# Mutating a minibinder against a NadR/Ttd14 AAA domain protein

The target is a NadR/Ttd14 AAA domain-containing protein from the Terrabacteria group.

Target sequence: MSLRRFVLTGAPGSGKTLLLQALAEQGWSVVPHAATDVIAAEQARGVDEPWERNDLVDSVVSLQRQREVTPPAAGADVQVFDRSPLCTLALTRYLRRPVSPLLAAEVDRVLHEHVYEPQVLLVRPLGFVQATAARRVRYEDSLVFERVHVAVYREHGFTLVDVPPAELSNRVAVVKQVISKA

Starting binder sequence: MDEELKEILEDFDINNRKDVIKLISYYVQNKSKMSAETIEYLTSLFLSVASYGNFDDEKFIVYILFILGD

All structures and mutation effects here come from computation, with no experimental measurement.

## 1. R17Q and F55Y

Q: With the starting binder as the template, what do R17Q in helix 2 and the loop mutation F55Y do?

A: The pair is predicted to be strongly deleterious. R17 forms salt bridges with target E49 and E52, which uncharged glutamine cannot replace. Position 55 also loses its backbone hydrogen bond to target R138, so either mutation could be responsible.

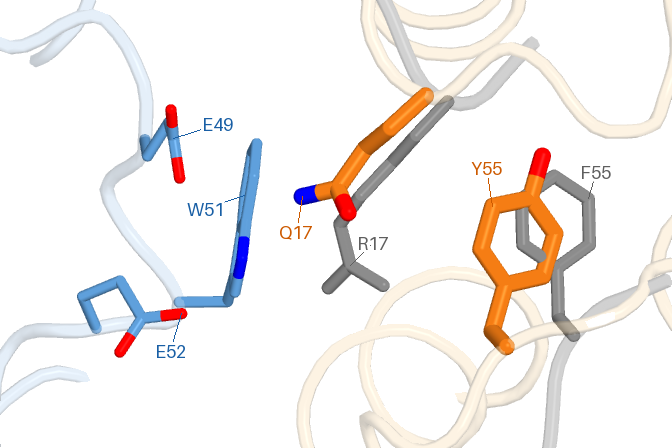
R17Q and F55Y with target E49, W51 and E52; old side chains are gray, new ones orange and target residues blue. Throughout, dashed lines are the polar contacts of just the one model drawn; some don't hold up in repeat predictions, and the text doesn't count them.

## 2. F66L

Q: How does F66L in helix 4 fare?

A: It is predicted to be deleterious. Phenylalanine rests against target R83, C87, L91 and F145. Leucine keeps the last two, adding P12 and a backbone hydrogen bond to R83, but these apparently cannot compensate for the aromatic ring.

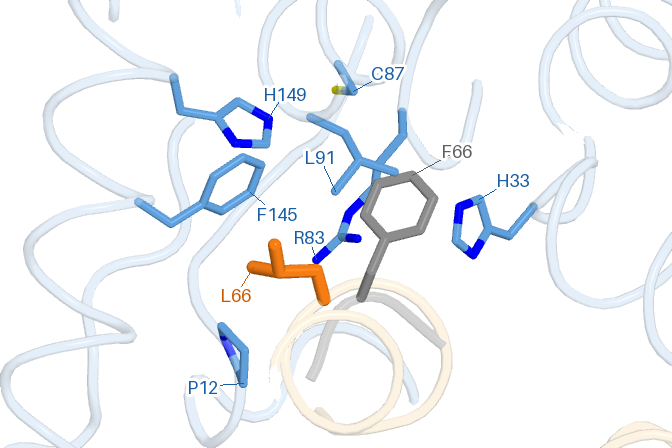
F66L with target P12, R83, C87, L91 and F145.

## 3. I21R and I67V

Q: What about I21R in helix 2 with I67V in helix 4?

A: A deleterious effect is predicted. Arginine retains isoleucine's contacts with target D48 and E49, adding W51 and a salt bridge to E49. The shorter V67, however, only grazes target I39. The two effects cannot be separated here.

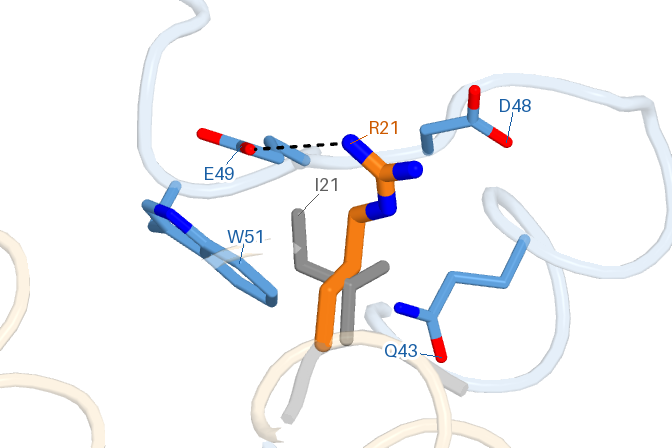
I21R with target D48, E49 and W51.

## 4. V28F

Q: What happens when V28F puts a ring on helix 2?

A: The prediction is strongly deleterious. Valine nestles against target T36, I39 and A40, whereas phenylalanine keeps only T36 and the binder shifts. The ring is probably too bulky for this close approach between helices.

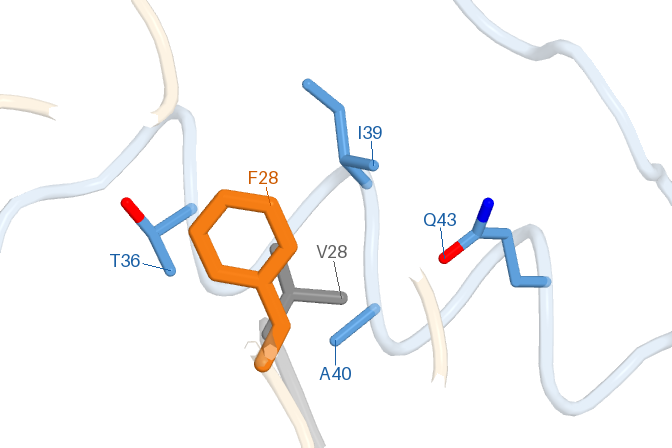
V28F with target T36, I39, A40 and Q43.

## 5. V28W and F60I

Q: How does V28W behave alongside F60I in helix 4?

A: This design is also predicted to be strongly deleterious. W28 trades target A40 for Q43, while I60 still meets target W51. Binder R17, I21 and I39 all lose packing, consistent with crowding at position 28, although F60I may contribute.

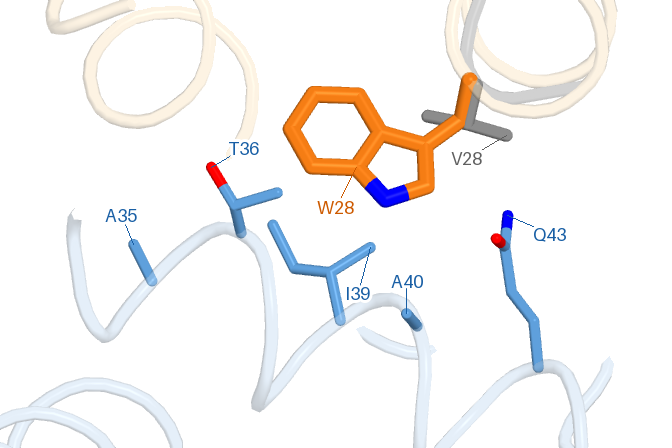
V28W with target T36, I39, A40 and Q43, the old binder overlaid on the new pose.

## 6. S25F and G53W

Q: What comes of S25F in helix 2 plus the loop mutation G53W?

A: Together they are predicted to be deleterious. Serine only brushes target Q43, while F25 covers Q43, D48, P50 and W51. Yet binder positions 50 and 53 lose backbone hydrogen bonds to target R138, perhaps because the loop relies on glycine's flexibility.

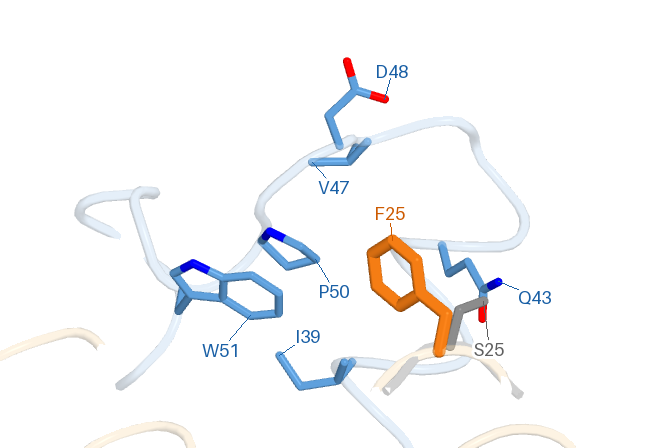
S25F with target Q43, D48, P50 and W51.

## 7. I21R and K59I

Q: What if I21R is paired with K59I in helix 4?

A: The predicted effect is deleterious. R21 forms salt bridges with target D48 and E49. I59 replaces a like-charge approach to target R97 with packing, but gives up lysine's bridge to target E52. Both designs containing I21R fall behind, though neither isolates it.

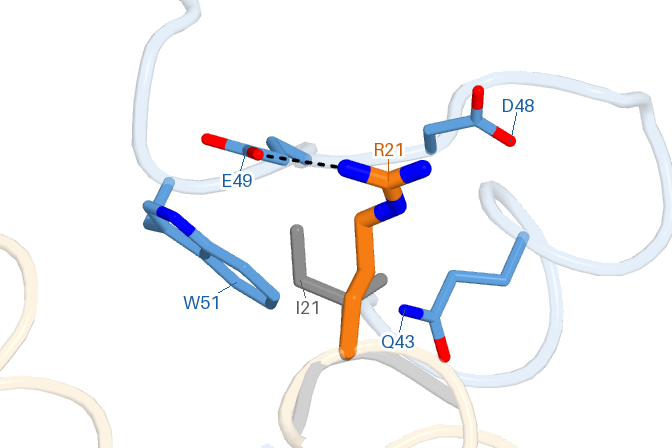
I21R with target Q43, D48, E49 and W51.

## 8. S25N and D70H

Q: What do S25N and the C-terminal mutation D70H do?

A: They are predicted to be roughly neutral, and the template stays. N25 settles against target Q43. D70 engages the target from G13 to T17, while histidine makes only a backbone hydrogen bond with K16. Gain and loss may cancel.

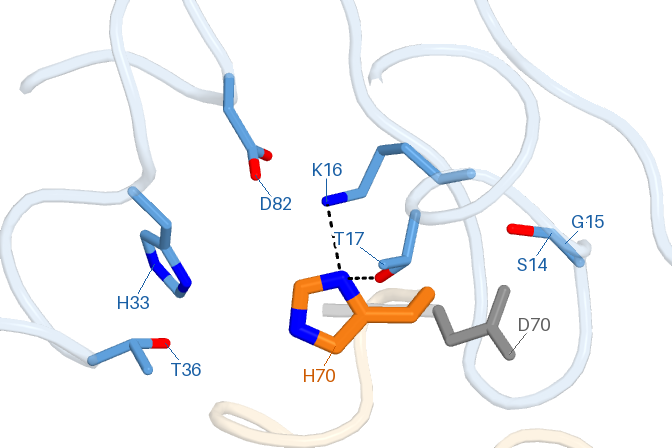
D70H with target S14, G15, K16 and T17.

## 9. I21N

Q: How does I21N fare alone?

A: It is predicted to be strongly deleterious. Asparagine hydrogen-bonds to target E49 and touches W51 but leaves D48, and binder R17 loses its packing against E49. Together with the arginine designs, this suggests that position 21 prefers a nonpolar side chain despite its acidic neighbors.

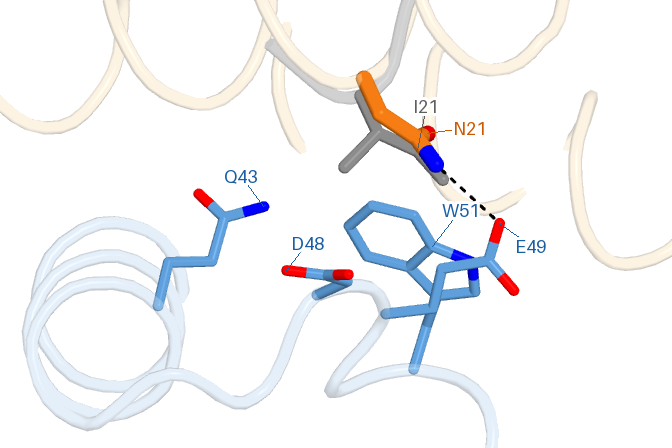
I21N with target D48, E49 and W51.

## 10. E58H

Q: What is the effect of E58H in helix 4?

A: The prediction is about neutral, and the mutation is not kept. Glutamate's hydrogen bond to target Y94 disappears and histidine finds no lasting partner, so that bond seems dispensable.

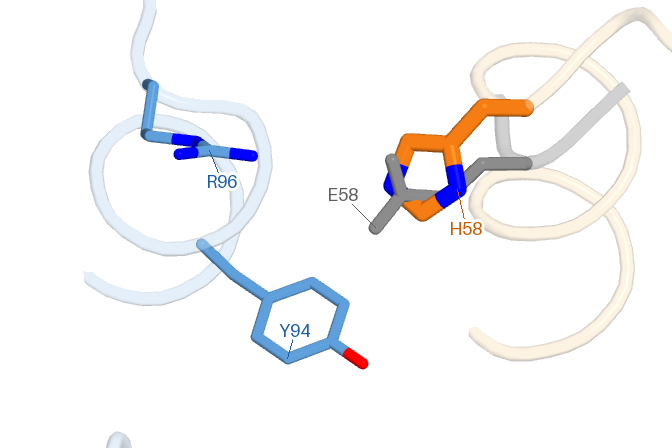
E58H with target Y94 and R96.

## 11. L47Y and F66S

Q: What about L47Y in helix 3 with F66S?

A: The combination is predicted to be deleterious. L47 skims target P12 and G13, whereas tyrosine reaches F128. S66 still touches target F145 but abandons C87 and L91. As with F66L, the missing ring is a plausible cause.

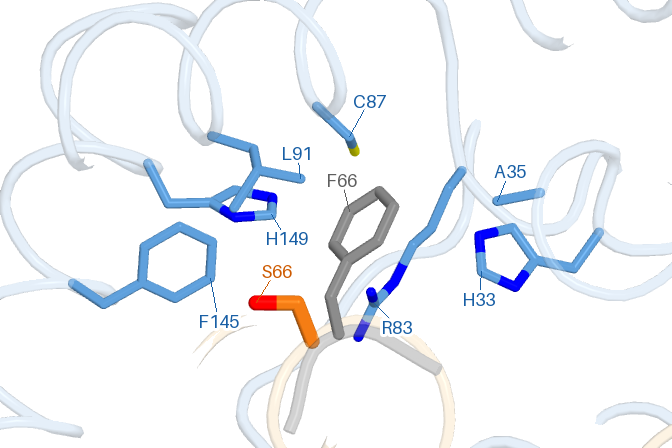
F66S with target R83, C87, L91 and F145.

## 12. I64L and G69V

Q: How do I64L in helix 4 and G69V just beyond it fare?

A: They are predicted to be beneficial, and both enter the template. Position 64 has no stable target contact either way. Glycine 69 merely brushes target R83, while valine lies against P12, and binder D70 gains a salt bridge to target K16. A better-seated tail may explain the gain, though neither mutation is tested alone.

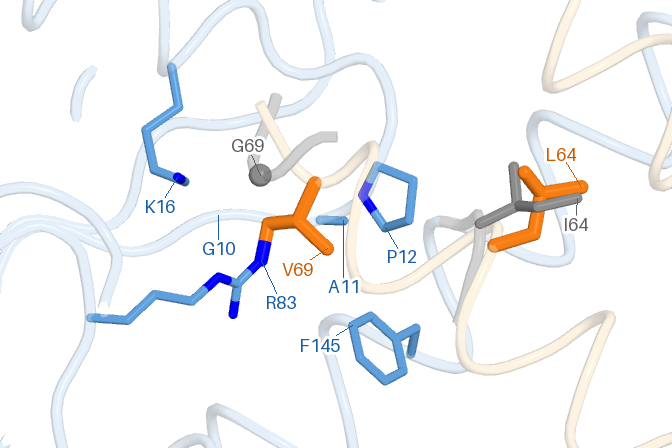
G69V and I64L with target P12, K16 and R83.

## 13. L47E and F66W

Q: What do L47E and F66W do to this template?

A: The pair is predicted to be roughly neutral and is not adopted. E47 hardly reaches target G13. F66 now packs only against target F145; tryptophan adds G10, A11, P12, R83 and H149, but binder V69 loses P12. A larger aromatic seems tolerated, without clear advantage.

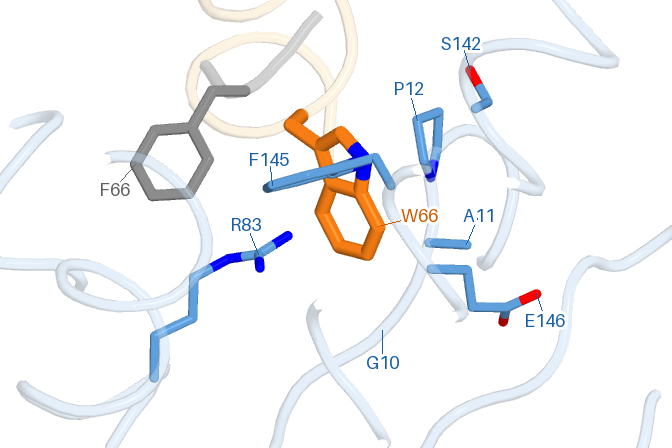
F66W with target G10, A11, P12, R83 and F145.

## 14. K31N and Y63W

Q: What follows from the loop mutation K31N with Y63W in helix 4?

A: A deleterious result is predicted. N31 keeps the backbone hydrogen bond to target Q21 but loses lysine's contact with T17. W63 holds target W51 and L56 while exchanging L91 for V57 and V60. Either loss could matter.

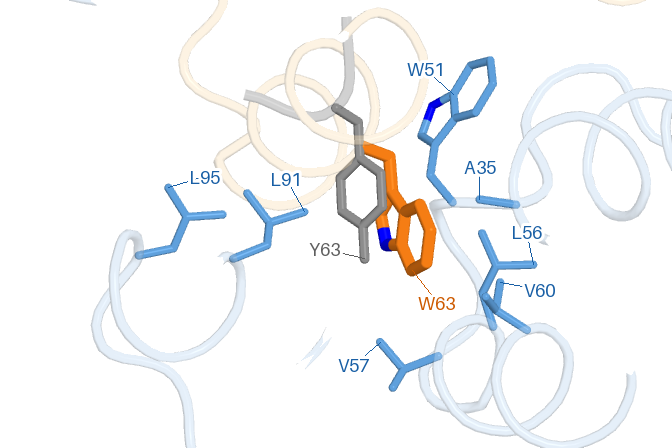
Y63W with target W51, L56, V57, V60 and L91.

## 15. S48D and I67V

Q: What happens when S48D in helix 3 accompanies I67V?

A: This design is predicted to be beneficial and becomes the template. Serine has no regular target partner, but aspartate forms a salt bridge with target R135. Position 67 moves from target I39 to L91. Since I67V also appears in deleterious design 3, the charge pair is the likelier contributor, though this remains unproven.

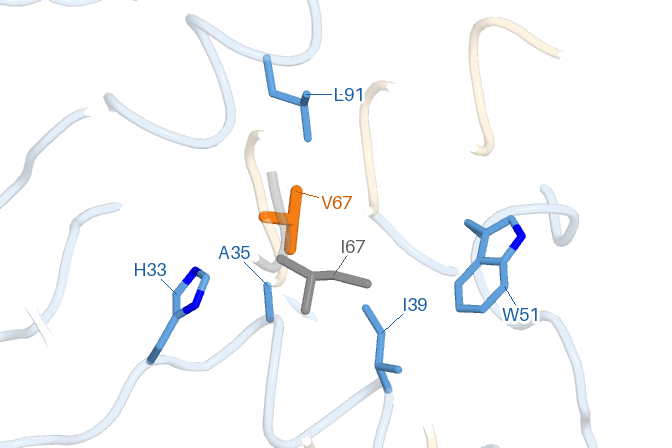
I67V with target I39, W51 and L91.

## 16. L65Y

Q: How does L65Y in helix 4 fare?

A: It is predicted to be beneficial and is kept. Leucine only skims target P12 and R138, while tyrosine packs against P12, plausibly because aromatic rings pair well with proline. Binder S44 and L47 also gain contacts with target R135.

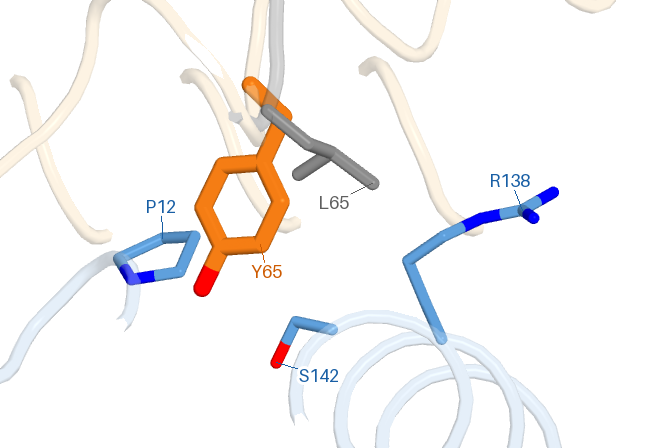
L65Y with target P12, R138 and S142.

## What this target wants from a binder

Design 16 is the best overall, carrying S48D, I64L, L65Y, I67V and G69V. It is predicted to be far better than the start, with a confidently modelled interface.

Final binder sequence: MDEELKEILEDFDINNRKDVIKLISYYVQNKSKMSAETIEYLTSLFLDVASYGNFDDEKFIVYLYFVLVD

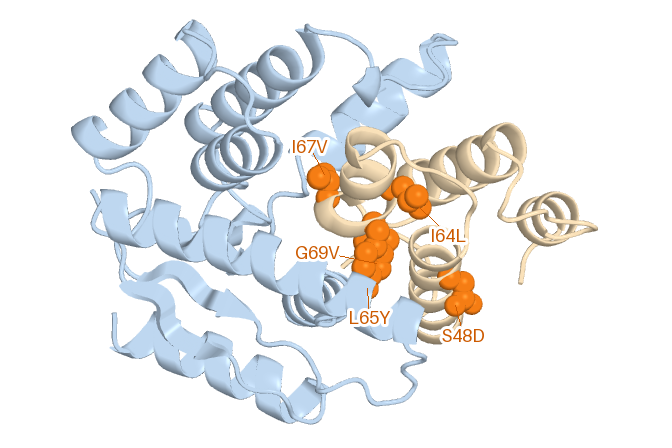
The final complex, with the target pale blue, the binder pale orange and side chains that differ from the start as orange spheres.

On binder helix 2, the predictions favor a positive R17 facing target E49 and E52, a nonpolar I21, and a compact V28 against target T36, I39 and A40. On helix 3, an acid at position 48 appears to suit target R135. Toward the C-terminus, they favor aromatics: Y63 against target W51 and L91, Y65 on target P12, and F66 on target F145. The best design also places valine at 69, with D70 meeting target K16.

The predictions argue against bulky rings at binder position 28, polar residues at 21 and smaller, nonaromatic residues at 66, even when those mutations bring new contacts.